The target is the uncharacterized isomerase mll1393 from Mesorhizobium japonicum.

Target sequence: MQTRNYLLYDVFTTERLAGNPLAVVLDCKGLDTIAMQAIAREFNLSETVFVLPPDNPKHKNRIRIFTPDYEMPFAGHPTVGSAIALAELAGESGAGIFVLEENIGPVRCAVSRHDGAAFAEFDLAKLPEPLQLEADPQAIGAALGLAPHEIGFENHRVAFWSAGVPYVTIPVANLEAAGRIRLDNQAWSELAPRKSEWAFASPYVYCRETVNHESAFHVRMIVPGTPSYEDPATGSAAAAFAGAIMHFDAPTDGISQLWIEQGLEMGRPSRIRLELTVQGGKLASARIGGHAVKVADGKLFI

Starting nanobody, numbered sequentially along the chain: ELQLVESGGGLVQAGGSLTVSCAASGFVFNRNAMGWSRQAPGKERELVAGESDGGRTYYADTVKGRFTISRDNAKNTLYLQMNSLKPEDTAMYYCARDNFGRHNYPKFDYWGQGTQVTVSG

A model of the two together, with the target as the first chain:
Amino acid sequence: MQTRNYLLYDVFTTERLAGNPLAVVLDCKGLDTIAMQAIAREFNLSETVFVLPPDNPKHKNRIRIFTPDYEMPFAGHPTVGSAIALAELAGESGAGIFVLEENIGPVRCAVSRHDGAAFAEFDLAKLPEPLQLEADPQAIGAALGLAPHEIGFENHRVAFWSAGVPYVTIPVANLEAAGRIRLDNQAWSELAPRKSEWAFASPYVYCRETVNHESAFHVRMIVPGTPSYEDPATGSAAAAFAGAIMHFDAPTDGISQLWIEQGLEMGRPSRIRLELTVQGGKLASARIGGHAVKVADGKLFI
Amino acid sequence: ELQLVESGGGLVQAGGSLTVSCAASGFVFNRNAMGWSRQAPGKERELVAGESDGGRTYYADTVKGRFTISRDNAKNTLYLQMNSLKPEDTAMYYCARDNFGRHNYPKFDYWGQGTQVTVSG
Repeated sequence: MQTRNYLLYDVFTTERLAGNPLAVVLDCKGLDTIAMQAIAREFNLSETVFVLPPDNPKHKNRIRIFTPDYEMPFAGHPTVGSAIALAELAGESGAGIFVLEENIGPVRCAVSRHDGAAFAEFDLAKLPEPLQLEADPQAIGAALGLAPHEIGFENHRVAFWSAGVPYVTIPVANLEAAGRIRLDNQAWSELAPRKSEWAFASPYVYCRETVNHESAFHVRMIVPGTPSYEDPATGSAAAAFAGAIMHFDAPTDGISQLWIEQGLEMGRPSRIRLELTVQGGKLASARIGGHAVKVADGKLFI
Repeated sequence: ELQLVESGGGLVQAGGSLTVSCAASGFVFNRNAMGWSRQAPGKERELVAGESDGGRTYYADTVKGRFTISRDNAKNTLYLQMNSLKPEDTAMYYCARDNFGRHNYPKFDYWGQGTQVTVSG
């Protein structure tokens, strides 16, 4: 009988029982892909991380990231949560920079403390790019249970962006409209662009009105299906959303740091920090970051 | 309401051929991935074939080269052409539909009542 220790963290939050939960399985040398997938299914969280020795001895660790159904090349909250968990496990309390090896490639992570809580951020490996979408606000509204005039605000319009995983970014009028959305799977399937050969892109709903004064945007991300699933905090979508922000808000040259609130309606309040570095009117680099807190630890008998 | 109604099952000799069909209604047929699963007595249900709404296909290794999935969008009908049948292909065959493009791989969460295919010999 072999055992593996695991950690449970809530990511994109300073508070336990909020944010996006993450399981981090330690010392995973000797586990094959079938075993890792079975463990990820057992946890049944958005993602589970498996910590491995690095291939390059200058790197902190290699990590593999699994949903209950398949392995991902990269994901935002697993990267933030793993960086914090590994730093805390090593007794590292100060600022630090290290590399996590992920299937997408090496990811440079900065870990620090913000307001007395552990914080991590990483550079996007891929900046957001626009994708082609034929979108009718009336059809988008119908798929969300909103009137057509509730789709859009200011100069913001429905768009399709990807920084690796594509999302349909959907501006809505305000918090009241965001709070009323109900995804109609059939209507969404009729208009949705693909994110892969087998799957449609998910809607990423946002508005300028926010619950928390520190937030720049309020967002919701809903995965289609019966039942549909609302994600508490979606780092890959925030990365794609940076493209919409650059396109519609056109921030001035320099560094902008934005807090994006998510998960409030589904009961897991979360905050993602998006950092944009703009040079010559163009996005030169971007970072995704946030806090994470340890919730539990335990031992797997496998 | 969602309906998937299979037909065309029956008894066939080993080495023979059979086509099963699925009449679909209650959804936008051409915007869903469709597939076929089968369940032999005492065994787990297994995915046999799938077709995305864009025409990408999947086949289990056990049927690859012998089975062909296709659809007729005008008739809202899915087909499975089964050639070179073996006794091991004996199973209840289920028409299946995806979960509104939720999964990044061929996975089907809705299915019909099935049609029995029995291969003798």

All the structures and shifts in binding described here come from computation, not from experiment.

## A longer amide at position 99

The first edit, N99Q, lengthens a side chain in the binder's CDR3 by one methylene. The original Asn99 rests against target Gly225 and hydrogen bonds to the backbone of Thr226.

The variant scores far below the starting design, which remains the running best. No reliable binding pose emerges, so there are no new contacts to inspect. A hydrogen bond to a backbone leaves little room for adjustment, and glutamine may simply place its amide too far out.

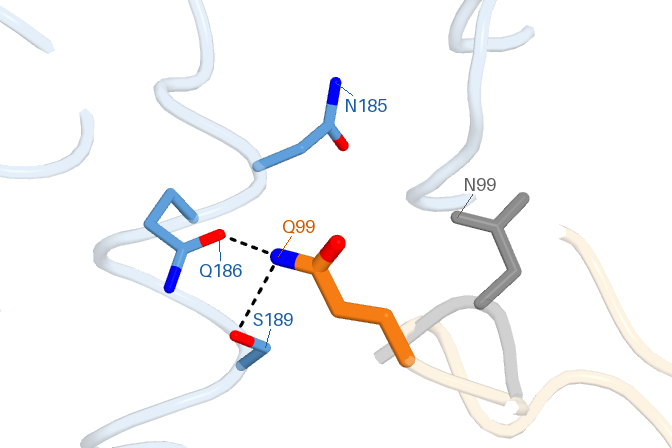
N99Q near target Asn185, Gln186 and Ser189, with the old binder laid onto the new pose, the old side chain in gray, the new one in orange and target residues in blue. Throughout, dashed lines are the polar contacts of just the one model drawn; the text follows the consensus of the predictions, so the two can differ.

## Polar swaps across CDR3

N99Q/F100H/N104E/Y105H pairs the same glutamine with other CDR3 edits. Binder Phe100 lies against target Asn185, Gln186 and Gly225, Asn104 hydrogen bonds to target Ser196, and Tyr105 leans on target Asp69 and Tyr70.

This combination is predicted to impair binding severely and is dropped. Again the binder cannot be placed with confidence. Since N99Q does that by itself, the result says little about the other edits.

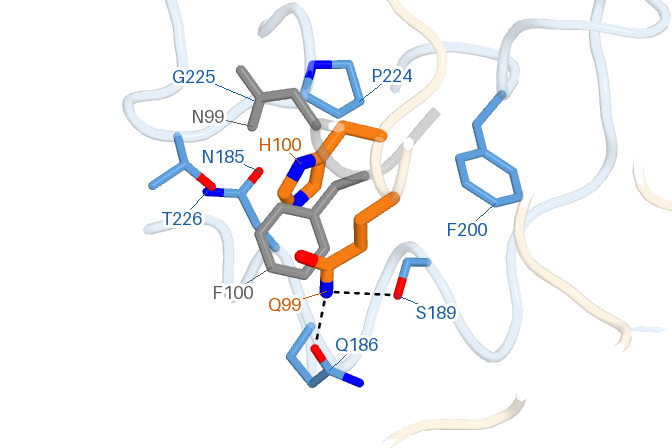
F100H and N99Q beside target Asn185, Gln186, Gly225 and Thr226.

## Aromatics in place of glycines

In G50Y/F100T/G101W, threonine replaces the binder's ring beside target Asn185 and Gln186, and two glycines gain large side chains. Gly50 in CDR2 only grazes target Trp198, while Gly101 in CDR3 pairs backbone to backbone with target Phe200.

The result falls far below the running best, with no dependable pose. Backbone pairing requires a close approach, which a tryptophan could well obstruct, but crowding at position 50 or the missing ring at 100 might matter as much.

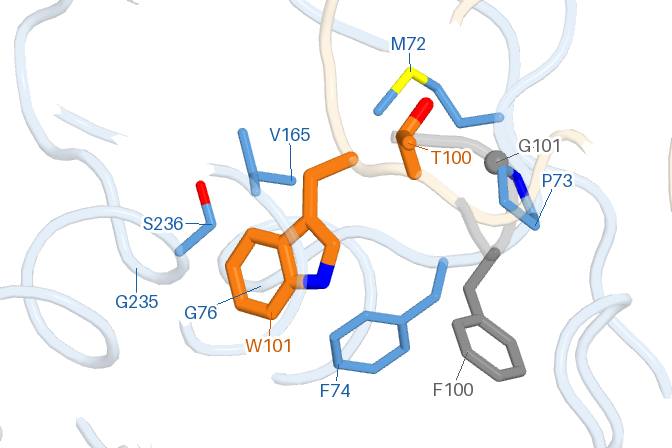
G101W and F100T, with the old binder laid onto the new pose and target Met72, Pro73, Phe74 and Val165 among the residues drawn.

## More hydrophobic CDR1 and CDR2 loops

Next comes R31F/A33V/R56Y. Binder Arg31 hydrogen bonds to the target backbone at Ser189 and Ala192 and lies against Phe200. Binder Ala33 touches target Trp198, as does Arg56, which also forms a salt bridge with target Glu197.

Predicted binding drops sharply, so the starting design stays. The modelled complex is too uncertain to interpret. Phenylalanine cannot supply arginine's side-chain hydrogen bonds, and valine may crowd Trp198, though neither edit is tested alone.

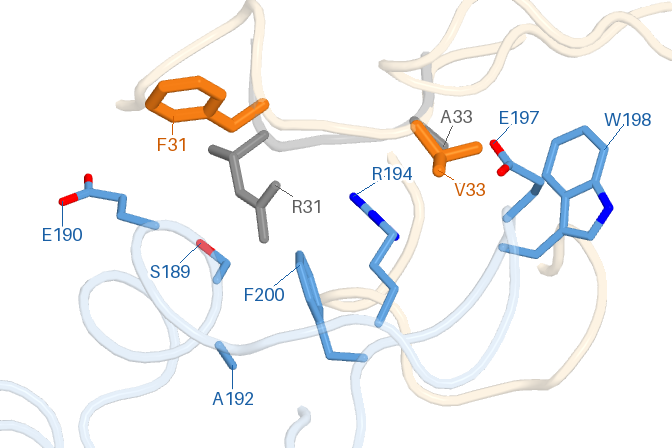
R31F and A33V with target Ser189, Ala192, Trp198 and Phe200.

## Hydroxyls and an arginine

V28T/F100Y/H103Y/K107R edits CDR1 and CDR3. Binder Val28 sits against target Glu190, and Phe100 covers target Asn185, Gln186 and Gly225. His103 only brushes target Asp69, Trp198 and Ala199, and Lys107 has no lasting contact with the target.

This variant scores above the starting design and becomes the running best. Thr28 keeps valine's packing and adds hydrogen bonds to target Gln186 and Glu190, while Arg107 forms a salt bridge with Asp69. The new tyrosines touch the same residues as their predecessors, and binder Tyr110 loses its hydrogen bond to target Thr226.

The added polar contacts are a plausible source of the gain: threonine offers a hydroxyl on a valine-like shape, and arginine pairs well with a carboxylate. Because the edits arrive together, none can take the credit alone.

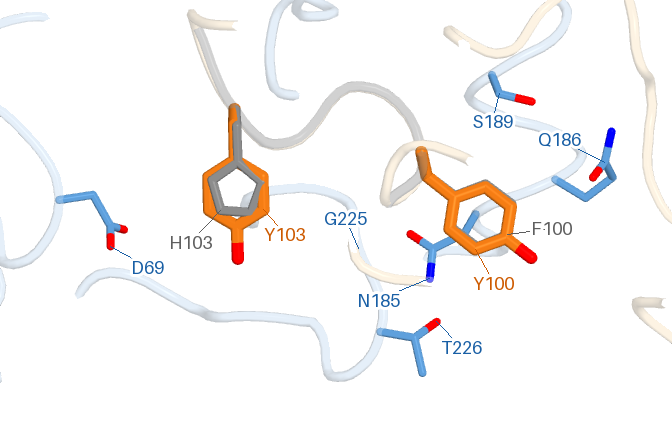
F100Y and H103Y with target Asp69, Asn185, Gln186 and Gly225.

## An aspartate and two reversions

F27D/T28V/Y103H restores the binder's original residues at 28 and 103 and puts a charge into CDR1. Thr28 hydrogen bonds to target Gln186 and Glu190. Phe27 has only a glancing contact with target Gln186, and Tyr103 is similarly peripheral.

The variant scores far below the running best and yields no trustworthy pose. Val28 and His103 were both compatible with a defined pose in the starting design, so suspicion falls on Asp27. Phe27 may support the shape of CDR1 even though it contributes little direct contact.

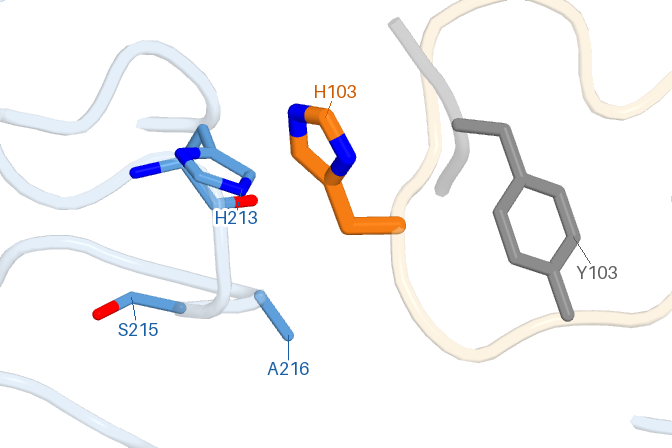
Y103H near target His213, Ser215 and Ala216, with the old binder laid onto the new pose.

## Glycine at position 104

N104G removes the CDR3 side chain that hydrogen bonds to target Ser196.

The edit is predicted to impair binding slightly and is not kept. Gly104 merely skims target Ser196, Trp198 and Ala199. Elsewhere, binder Thr28 loses its bond to Gln186 and binder Arg56 its salt bridge to Glu197. Target Arg194 gains a backbone hydrogen bond with binder Asp53, but also comes close to the like charge of binder Arg31. The Ser196 bond appears useful, though these other shifts blur its value.

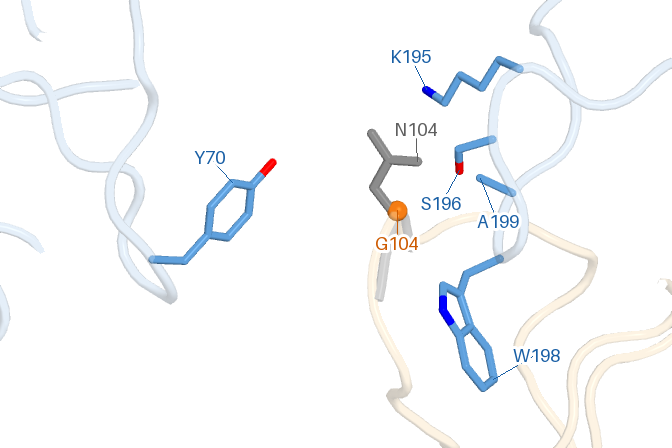
N104G beside target Ser196, Trp198 and Ala199.

## Asparagine at position 56

R56N puts a shorter, neutral residue into CDR2. The binder's arginine lies along target Glu197 and Trp198 and pairs with the glutamate's charge.

A large loss in predicted binding follows, and the running best is unchanged. Asn56 touches only Glu197, without a salt bridge or hydrogen bond, and binder Tyr58 loses its packing against Trp198. Contacts also rearrange in CDR1 and around binder Arg102 in CDR3. The cost may reflect this wider disturbance, particularly the looser hold on Trp198, so it does not establish that position 56 needs a charge.

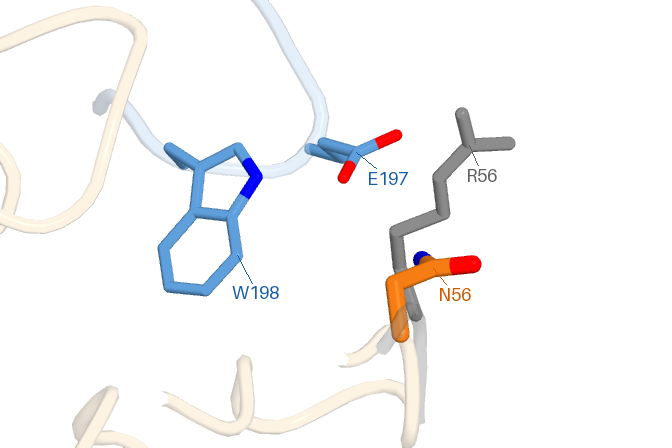
R56N next to target Glu197 and Trp198.

## Aspartate at position 104

N104D swaps the binder amide that hydrogen bonds to target Ser196 for a carboxylate of nearly the same shape.

It is predicted to improve binding, and Asp104 joins the running best. The hydrogen bond to Ser196 remains and no new partner appears, so the contacts alone do not explain the gain. A charged oxygen may accept the serine's hydrogen bond more strongly, and nearby target Lys195 could make a negative charge welcome.

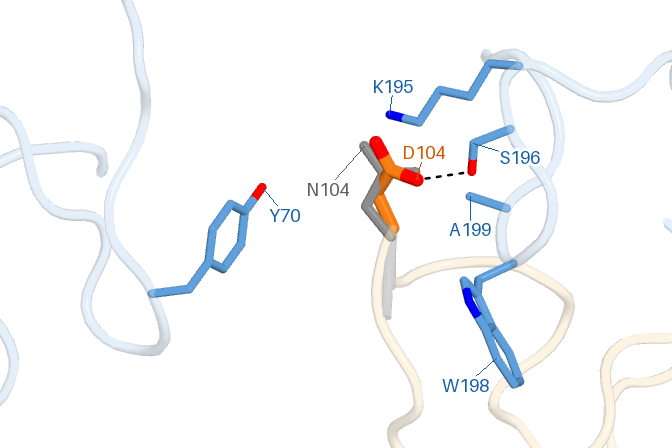
N104D with target Tyr70, Lys195, Ser196 and Trp198.

## Alanines at 56 and 100

R56A/Y100A trims two binder side chains to methyl groups. In the current running best, Arg56 simply rests against target Glu197, while Tyr100 spans target Asn185, Gln186 and Gly225.

The pair scores far below the running best. Ala56 still touches Glu197, but Ala100 reaches only Gly225. Neighboring binder Asn99 loses its hold on Gly225 and Thr226, and binder Arg31 leaves Phe200. New contacts elsewhere, including a hydrogen bond from binder Tyr103 to Asp69, do not compensate. The ring at 100 may both cover the target and steady CDR3, although a cost from Ala56 cannot be excluded.

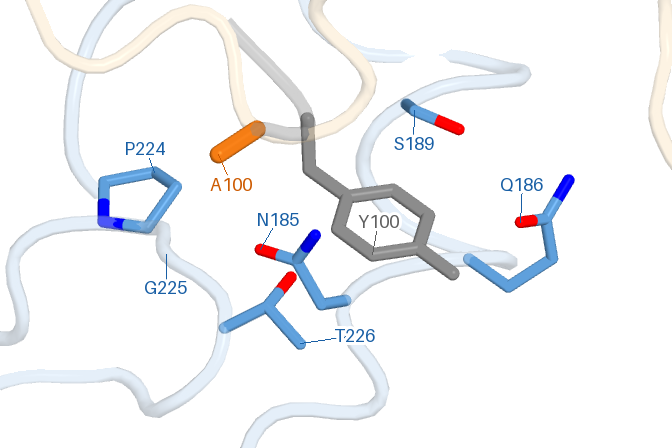
Y100A with target Asn185, Gln186, Gly225 and Thr226.

## Threonine at 56, histidine at 100

R56T/Y100H revisits the same binder residues, the arginine against target Glu197 and the tyrosine over target Asn185, Gln186 and Gly225.

This variant scores below the running best and is set aside. Thr56 touches Glu197 and hydrogen bonds to it. His100 keeps Asn185 and Gly225 and adds a hydrogen bond to target Thr226, but no longer covers Gln186. Binder Arg31 gains hydrogen bonds too. Extra polar contacts evidently do not guarantee a better prediction. The smaller ring's reduced coverage could be responsible, but the two edits are not separated.

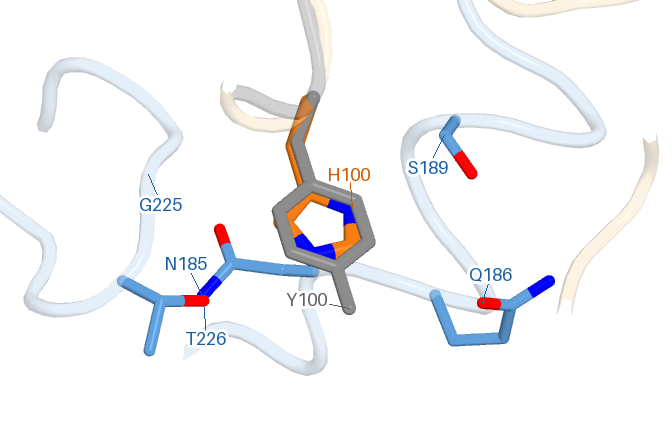
Y100H among target Asn185, Gln186, Ser189, Gly225 and Thr226.

## Isoleucine and serine in CDR2

E51I/R56S removes two opposite charges from the binder. Glu51 makes only marginal contact with target Trp198, and Arg56 lies against target Glu197.

The variant scores slightly above the running best, and both edits are carried forward. Ser56 stays against Glu197 and adds a hydrogen bond to it, while Ile51 remains marginal to the interface. A small hydroxyl seems a suitable partner for the glutamate, though the modest gain could also come from isoleucine stabilizing the base of CDR2.

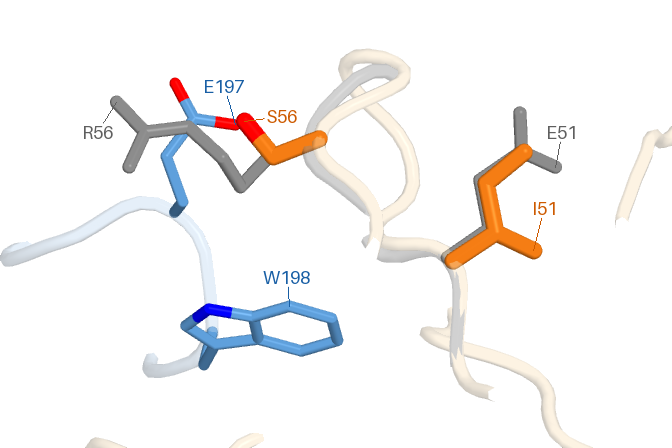
R56S and E51I with target Glu197 and Trp198.

## Asparagine at position 50

G50N adds a side chain where the binder's glycine just brushes target Trp198.

The edit is predicted to impair binding greatly, so Gly50 stays. Asn50 does press against Trp198, but the binder shifts its pose. CDR1 gains contacts with target Glu190 and Leu191, while binder Ser56 loses its packing on Glu197 and binder Asn99 lets go of Gly225 and Thr226. Glycine probably leaves room that the tryptophan needs, which would also fit the earlier variant containing G50Y.

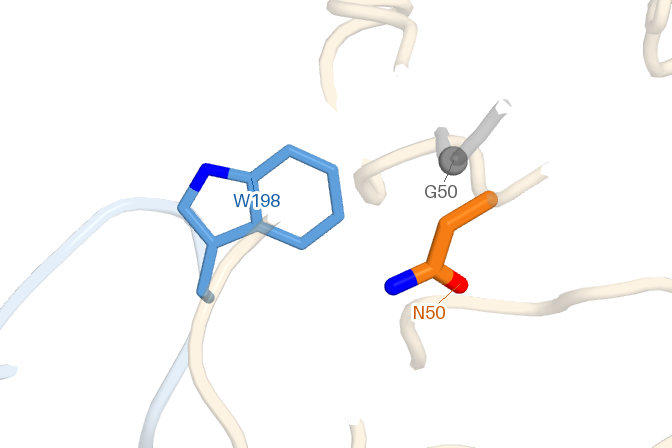
G50N beside target Trp198.

## Tyrosine at position 56

S56Y places a large ring where the binder's serine touches and hydrogen bonds to target Glu197.

Predicted binding is essentially unchanged, and the running best keeps Ser56. Tyr56 lies against both Glu197 and Trp198 but lacks the hydrogen bond. Farther away, binder Thr28 regains a bond to Gln186 and binder Tyr105 slips off Asp69. Broader packing seems to roughly balance the lost polar contact.

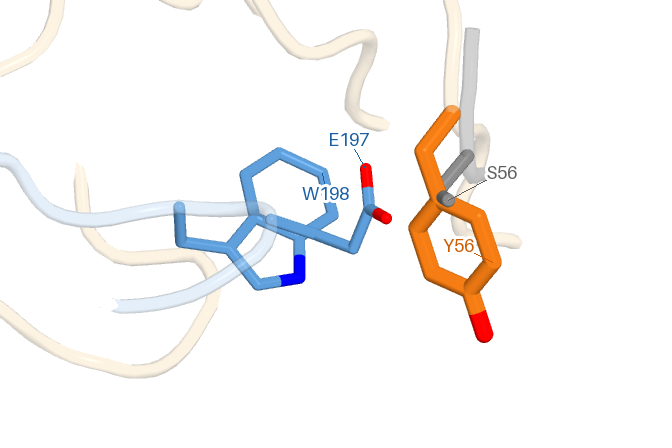
S56Y alongside target Glu197 and Trp198.

## What this target wants

The best design overall is the E51I/R56S variant, which carries V28T/E51I/R56S/F100Y/H103Y/N104D/K107R relative to the start. It scores far above the starting design, and its interface is predicted with confidence.

Final sequence: ELQLVESGGGLVQAGGSLTVSCAASGFTFNRNAMGWSRQAPGKERELVAGISDGGSTYYADTVKGRFTISRDNAKNTLYLQMNSLKPEDTAMYYCARDNYGRYDYPRFDYWGQGTQVTVSG

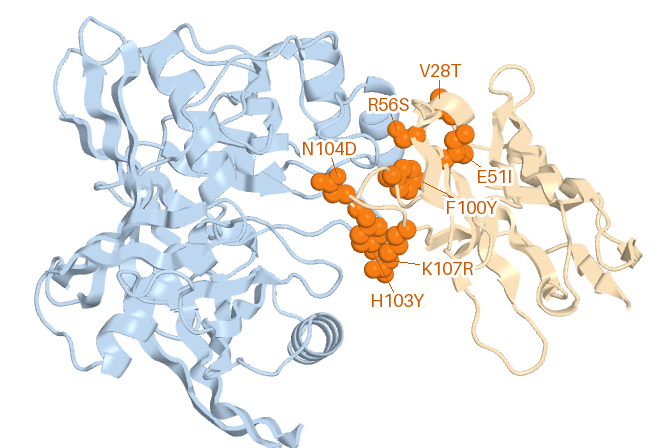
The whole final complex, with the target in pale blue, the binder in pale orange and the side chains that differ from the start as orange spheres.

The predictions favor a binder that surrounds target Trp198 without crowding it. Binder Ala33, Ser52, Tyr58 and Pro106 supply the packing, and Gly50 appears to supply the space. In CDR3, they favor Asn99 against the target's Gly225 and Thr226, a tyrosine or phenylalanine at 100 over Asn185 and Gln186, and Gly101 paired with the backbone of Phe200.

Around that center, the preferred binder side chains are polar and matched to a target partner: aspartate at 104 for Ser196, Asp53 for Arg194, and Arg31 for the backbone at Ser189 and Ala192. Thr28 facing Glu190 and Arg107 facing Asp69 fit the same pattern, though their support comes from combined edits. Position 56, beside target Glu197, takes serine or tyrosine about equally well.

The clearest edits to avoid are glutamine at 99 and asparagine at 50 or 56, each predicted to be very costly alone. Combined variants also argue for caution about shrinking the ring at 100, adding bulk at 101, or replacing Phe27 or Arg31.